# Minibinder design review: the SurA PpiC domain

The target was the PpiC domain of the chaperone SurA from Aromatoleum aromaticum.

Target sequence: LEQTRARHILIRTSEILNDSEAESRLLGLRERVVNGASFAELAKAHSADLSSAKGGDLGWLSPGDTVPEFERTMNALKPGEVSAPVRSPFGWHLIQVEA

Starting binder sequence: SEDEEAAKKILEVLKKFKSGELSSKEAFEEILRIIMKGNINSKAGIEKLKKVVKFLSLEDLEILYEIVESQRDEYENLAKRMLEVIEKRIKELQ

Folding the sequences together gives this model.
């Protein structure tokens, strides 16, 4: 079975937080992670997803467990890598693959 | 109940699709937002859909099927799982 364990941070778009602002926030968070900040702690502080309390941890994911753009982005990452911001029907995501 | 409320929201989406206000892609995305409630992991969303379809008429289930089928190529396994849920309920009502 081809499963991937990943974390993510979701910034939800709304009438007062548009795509550009959500993407910009995630770019800033990504830079902080690249410079040594904990992805999990940033997820707890910033993510709108239910996984926020677990540091964004989604556990082991099988094909079809998420949505296409998320899945394609996640599958292109090496363990430890953090994605560029990616859009889904729920807003914008930053993804980190653990395994 | 929360399931009945989700079904009412889905019925509003189906109405907008039939009127042309929403494309099939837009309607599908709204349905995902309703059943997944912002949880990117679809497992809970599929379980929610199983409960919600029990509040839908055969006519509404057929419209829902059409919307989800239109997205099969893009959503692949997720759409397939949703179609299986809808189709099972349709068969139960026939």
């Amino acid at each position: 079975l081809e499963q991937t364990r990943a974390r993510h941070i979701l910034i939800r778009t709304s009438e007062i937080l548009n795509d550009s602002e959500a993407e910009s926030r995630l770019l800033g968070l990504r830079e902080r992670v690249v410079n040594g900040a904990s992805f999990a702690e940033l997820a707890k502080a910033h993510s709108a997803d239910l996984s926020s309390a677990k540091g964004g941890d989604l556990g082991w994911l099988s094909p079809g467990d998420t949505v296409p753009e998320f899945e394609r982005t996640m599958n292109a990452l090496k363990p430890g890598e953090v994605s560029a911001p990616v859009r889904s029907p729920f807003g914008w995501h930053l993804i980190q693959v653990e395994a | 109940s929360e399931d009945e409320e989700a079904a009412k929201k889905i019925l509003e989406v189906l109405k907008k699709f039939k009127s042309g206000e929403l494309s099939s892609k837009e309607a599908f995305e709204e349905i995902l937002r309703i059943i997944m409630k912002g949880n990117i992991n679809s497992k809970a969303g599929i379980e929610k859909l199983k409960k919600v379809v029990k509040f839908l008429s055969l006519e509404d289930l057929e419209i829902l099927y059409e919307i989800v089928e239109s997205q099969r190529d893009e959503y692949e396994n997720l759409a397939k799982r949703m179609l299986e849920v809808i189709e099972k309920r349709i068969k139960e009502l026939q």

All structures and effects on binding were computed, not measured, and reflect how a model judged each predicted interface.

## 1. L32M/M36K

L32M/M36K gave a large predicted loss against the starting design. In the binder's second helix, M36 had rested against target F90, while L32 grazed target V67 and F90. The variant could not be placed reliably. A charged lysine beside that aromatic ring was a plausible cause, though the edits were not tested separately.

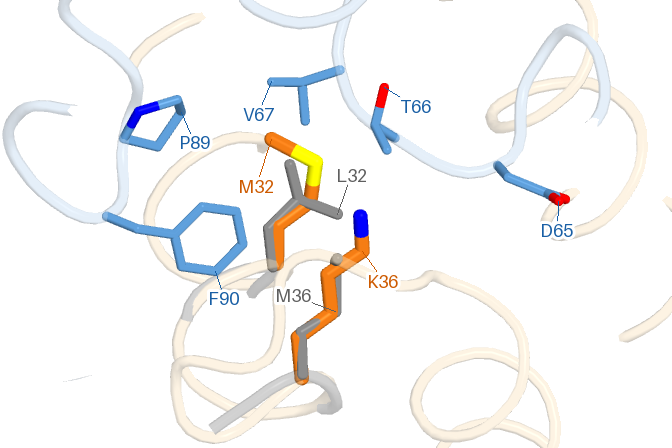
M36K and L32M near target V67, P89 and F90, with old side chains in gray, new ones in orange and target residues in blue. Dashes in these pictures mark polar contacts in a single prediction; the text counts only contacts that most of the models share.

## 2. I40S/N41P/K43R

I40S/N41P/K43R was predicted to impair binding. Binder loop residue I40 had nestled among target H8, L58, T66, V67, F70, F90 and H93, whereas serine reached only target D49. The new proline met part of that surface, but R43 lacked the lysine's salt bridge to target D65, and binder S42 lost hydrogen bonds to the target backbone. Putting a small polar residue in a largely hydrophobic pocket probably contributed.

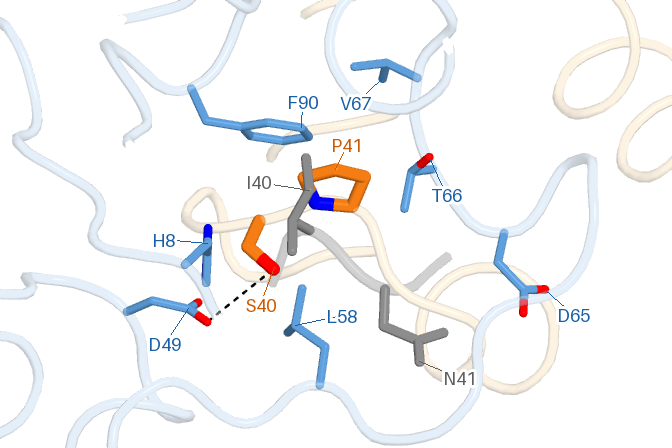
I40S and N41P among target H8, D49, L58, T66 and F90.

## 3. N39K/N77T

N39K/N77T brought a predicted loss. Lysine kept the binder loop's contact with target L50, and threonine, in the fifth helix, settled against target G64. However, binder I40 lost its backbone hydrogen bond to target D49, suggesting that the loop sat less well.

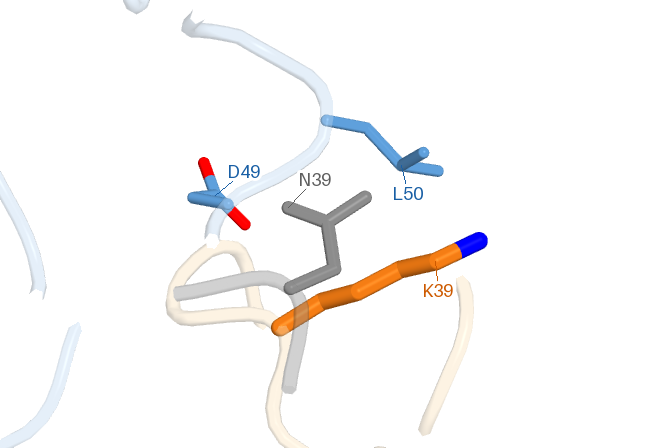
N39K beside target D49 and L50.

## 4. D73E/E76P

For D73E/E76P, the result was a predicted loss. Neither position engaged the target consistently, before or after. Binder N77 gained contact with target G64, but binder R33 and N39 parted from target F90 and L50, respectively, and the loop's backbone bond to target D49 disappeared. The effect seemed indirect, perhaps because proline constrained the turn between the last two helices.

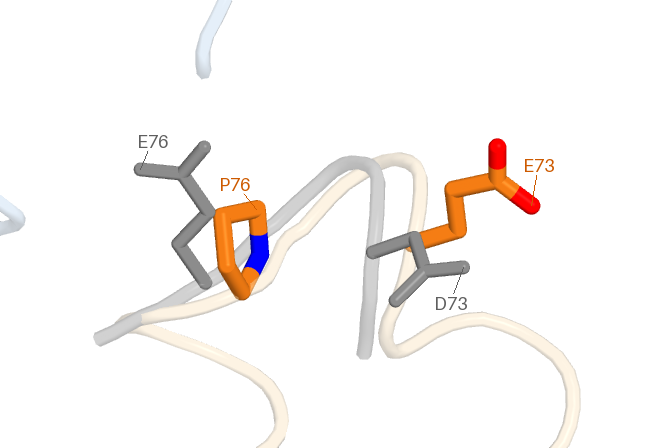
D73E and E76P, with no target residue near enough to be drawn.

## 5. V13A/N39S/N77K

V13A/N39S/N77K was predicted to improve binding and became the running best. Binder S39 gave up the asparagine's contact with target L50 and only brushed target D49. K77 lay against target P63, which the asparagine had scarcely reached, while binder position 13 stayed out of the interface. Lysine's long aliphatic stem may have suited the proline ring, but no single edit could be credited.

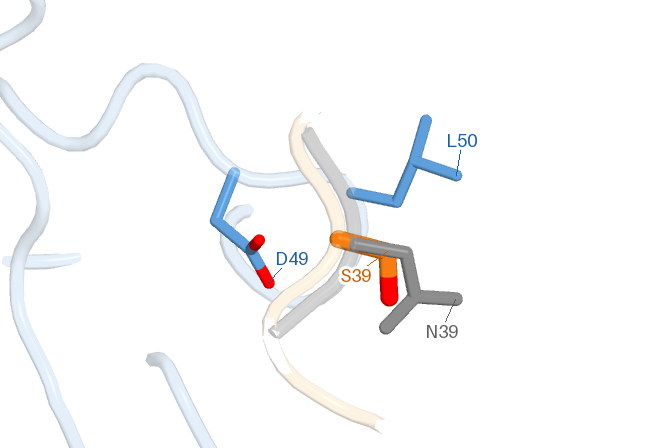
N39S beside target D49 and L50.

## 6. L32M/K43V/Y75I

L32M/K43V/Y75I produced a large predicted loss, with no dependable model of the complex. In the running best, binder K43 formed a salt bridge with target D65, and binder Y75 covered target V67 and P68. Valine removed the charge and isoleucine the aromatic ring, and either could have mattered. L32M, shared with variant 1, also remained a suspect.

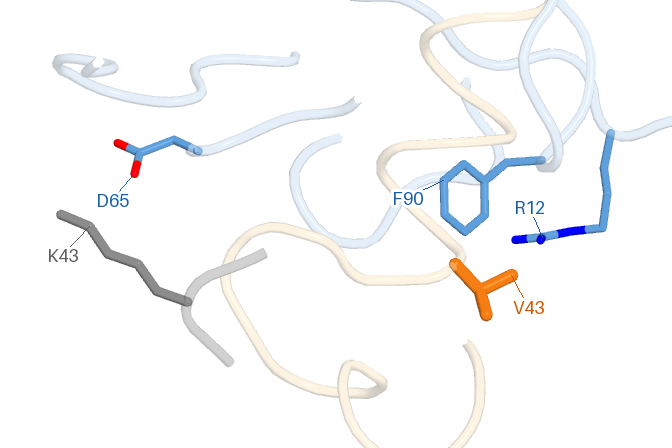
K43V, with the variant laid onto the earlier design's pose, shown with target R12, D65 and F90.

## 7. R33Y/G38E

R33Y/G38E was predicted to impair binding. Tyrosine kept the contact with target F90 but lost the arginine's hydrogen bond to the backbone of target P89. New backbone bonds, from binder E38 to target L50 and binder K37 to target R12, did not compensate. The cost may have come from the missing arginine bond, or from placing an acid near target D49.

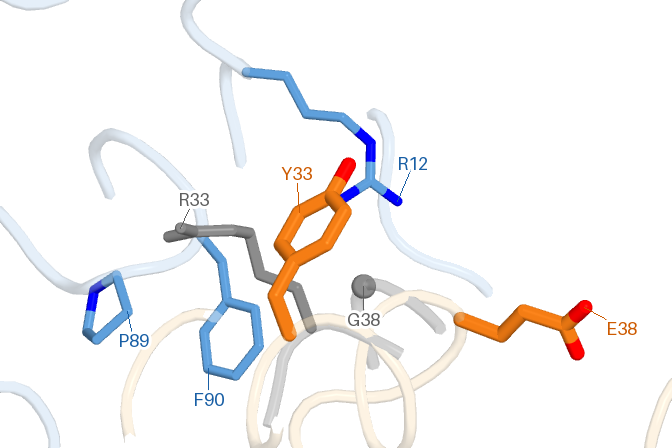
R33Y and G38E with target R12, P89 and F90.

## 8. K37A/N41L

K37A/N41L yielded a predicted gain, and both edits were carried forward. Binder N41 had only skimmed target L58, L61 and D65, whereas leucine sat against L58, a natural hydrophobic pairing. The backbone of binder A37 hydrogen-bonded to target R12, and binder I40 traded contacts with target V67 and H93 for closer contact with D49. Either edit could have helped seat the loop.

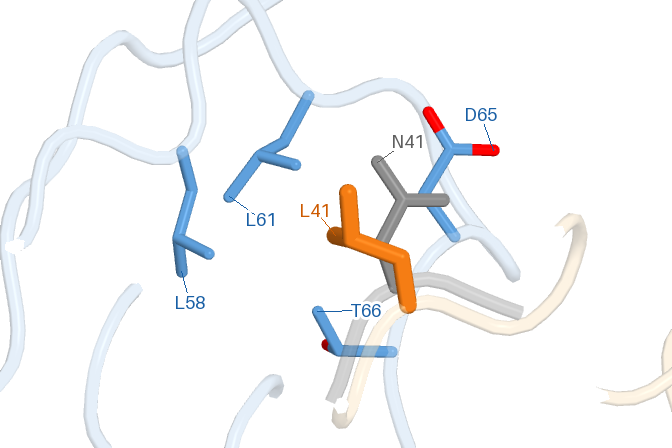
N41L with target L58, L61, D65 and T66.

## 9. E29R/E74H

E29R/E74H led to a predicted loss. Binder position 29 stayed against target P89 but exchanged one like-charge neighbour for another: glutamate had been near target E69, and arginine was near target R87. Binder E74 had formed a salt bridge with target R72, which histidine replaced with only glancing contacts. The pair thus appeared to give up an attraction without escaping repulsion.

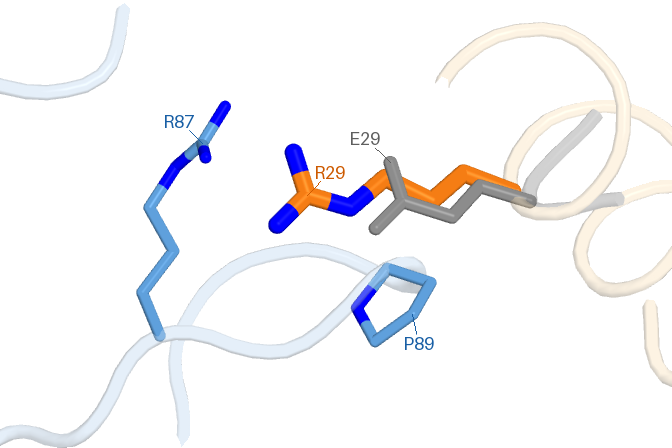
E29R beside target R87 and P89.

## 10. L41N/Y75M

L41N/Y75M was predicted to impair binding severely, and the variant's placement was uncertain. The edits removed the leucine that met target L58 and the ring that covered target V67 and P68. Earlier designs had docked with N41, so the reversion alone seemed an unlikely explanation. As in variant 6, losing binder Y75 was a plausible cause.

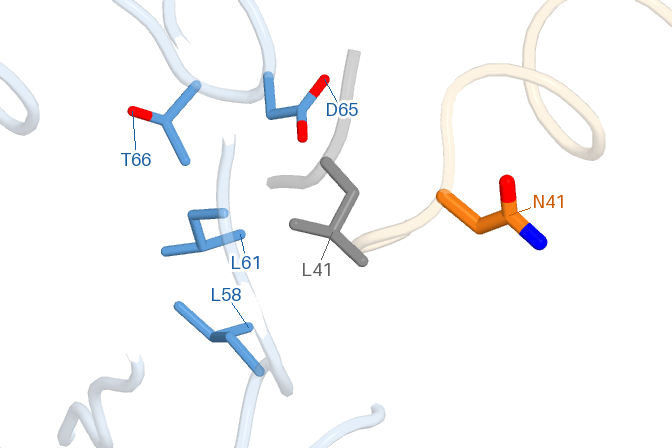
L41N, with the variant laid onto the earlier design's pose, near target L58, L61, D65 and T66.

## 11. G38K/E62R

With G38K/E62R came a predicted gain and a new running best. Binder G38 already shared a backbone hydrogen bond with target L50 by this stage, and lysine preserved it, while neighbouring S39 gained contact with the same leucine. Binder position 62 made no lasting contact either way. Replacing flexible glycine may have steadied the loop, or the added positive charge may have helped; the acidic G38E had been part of a predicted loss.

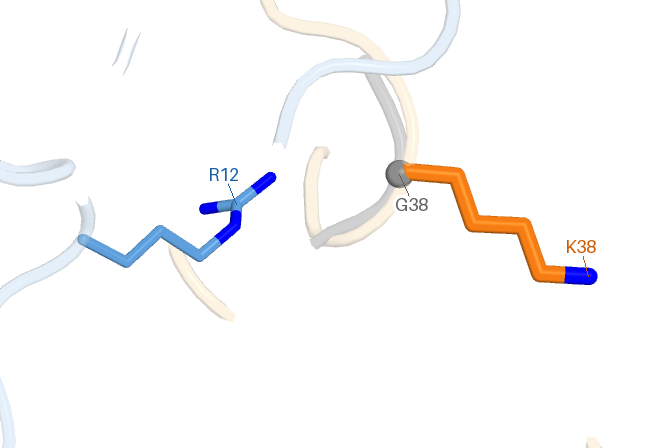
G38K shown with target R12.

## 12. M36F/F55Y

M36F/F55Y resulted in a predicted loss. Like methionine, binder F36 leaned on target F90, and it added a backbone bond to target R12; binder position 55 stayed off the target. Binder Y75 gained a hydrogen bond to target E69, but binder L32 left target F90 and the salt bridge to target R72 broke. The rigid ring may have crowded a spot that flexible methionine fitted.

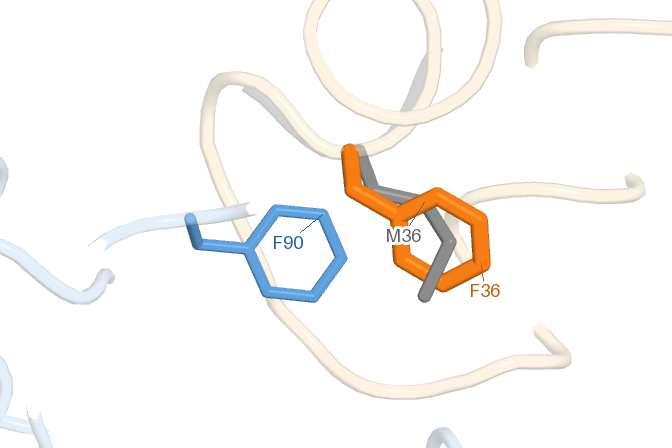
M36F against target F90.

## 13. M36F/A44E

M36F/A44E was predicted to impair binding. Binder position 44 had no stable target partner before or after. The new bonds to target R12 and E69 recurred, and binder L32 again lost target F90, while binder I40 swapped target T66 for H93. Two predicted losses with different companion edits pointed to M36F, although it was never tested alone.

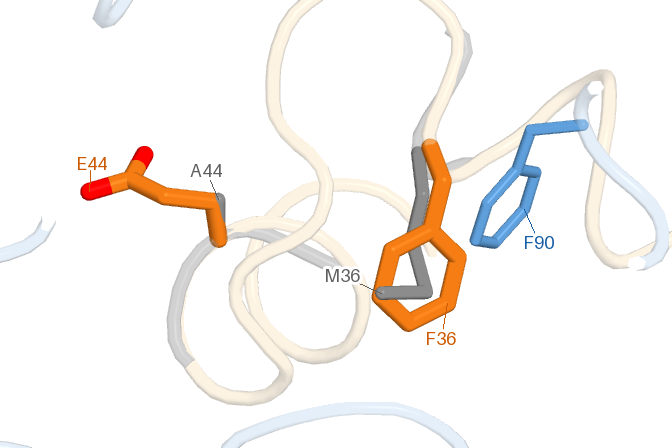
M36F and A44E shown with target F90.

## 14. S42A/K54Q/D60E

S42A/K54Q/D60E left predicted binding essentially unchanged, and the running best was retained. Alanine, in the binder's third helix, lost the serine's side-chain hydrogen bonds to the backbone of target G64 and D65. It still touched D65 and kept the backbone-to-backbone bond there. The other two positions lay outside the interface, so the hydroxyl appeared dispensable.

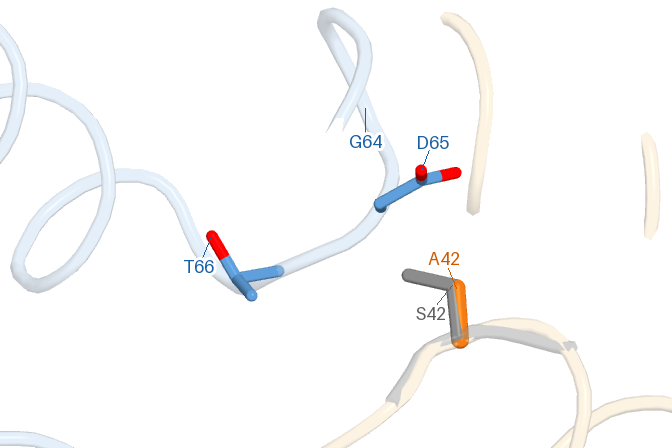
S42A beside target G64, D65 and T66.

## 15. E74L/Y75W

E74L/Y75W gave a large predicted loss. Leucine could not form the salt bridge to target R72 and scarcely reached target P68. Tryptophan still covered target V67 and P68 and extended to P89, yet binder L32 and S39 lost target F90 and L50, respectively. The larger ring may have shifted the binder, compounding the loss of the charge pair.

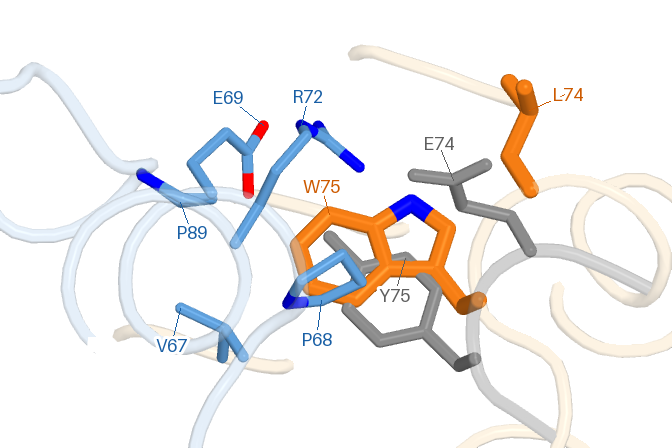
Y75W and E74L with target V67, P68, R72 and P89.

## 16. R33L/R81G

For R33L/R81G, the outcome was a predicted loss. Leucine met target F90 but, like tyrosine in variant 7, lacked the arginine's hydrogen bond to the backbone of target P89. Binder L32 and S39 also lost their target contacts. Binder R81 had paired with target D65 in the starting design but no longer did, making R33L the likelier cause, though glycine could also have loosened the fifth helix.

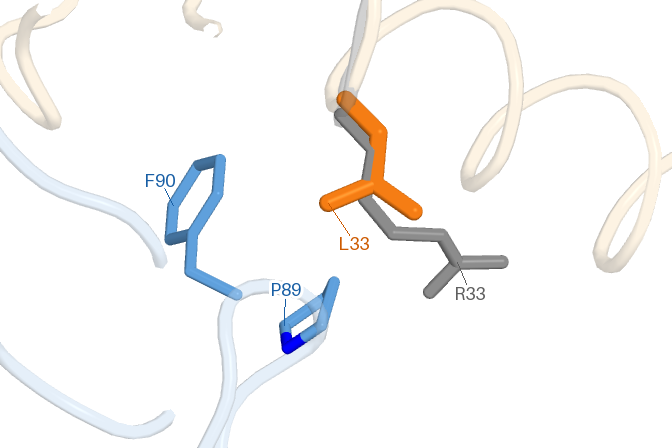
R33L beside target P89 and F90.

## The final design and what the target wants

The best design was variant 11, which carried V13A/K37A/G38K/N39S/N41L/E62R/N77K and showed a large predicted gain over the start, with a confidently modelled interface.

Final binder sequence: SEDEEAAKKILEALKKFKSGELSSKEAFEEILRIIMAKSILSKAGIEKLKKVVKFLSLEDLRILYEIVESQRDEYEKLAKRMLEVIEKRIKELQ

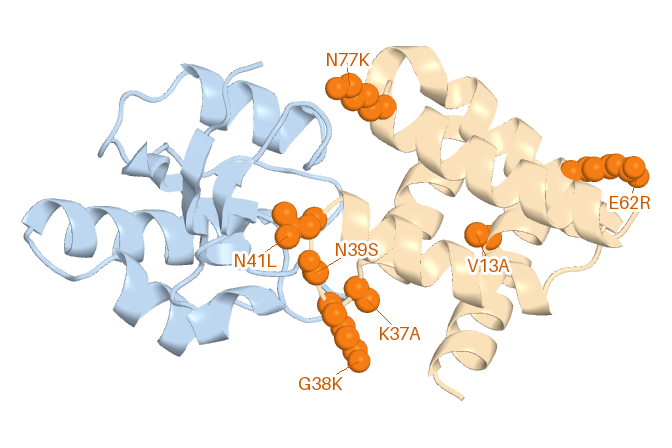
The final complex, with the target in pale blue, the binder in pale orange and side chains that differ from the start as orange spheres.

The predictions favored a binder loop combining hydrophobic side chains with backbone hydrogen bonds. Binder I40 filled the pocket lined by target H8, L58, T66, F70 and F90, and binder L41 added contact with target L58. The backbones of binder A37, K38 and I40 bonded to target R12, L50 and D49, respectively. A small residue at binder position 42, serine or alanine, kept the backbone bond to target D65.

Around that loop, the predictions favored binder L32 and M36 against target F90, binder R33 bonding to the backbone of target P89, binder Y75 over target V67 and P68, and an acid at binder position 74 facing target R72. Binder K77 ended up against target G64.

They disfavored serine at binder position 40, lysine or phenylalanine at 36, and the replacements tried for R33 and E74. Every variant that replaced Y75 showed a large predicted loss. Because edits always came in groups, these preferences for single positions remained inferences.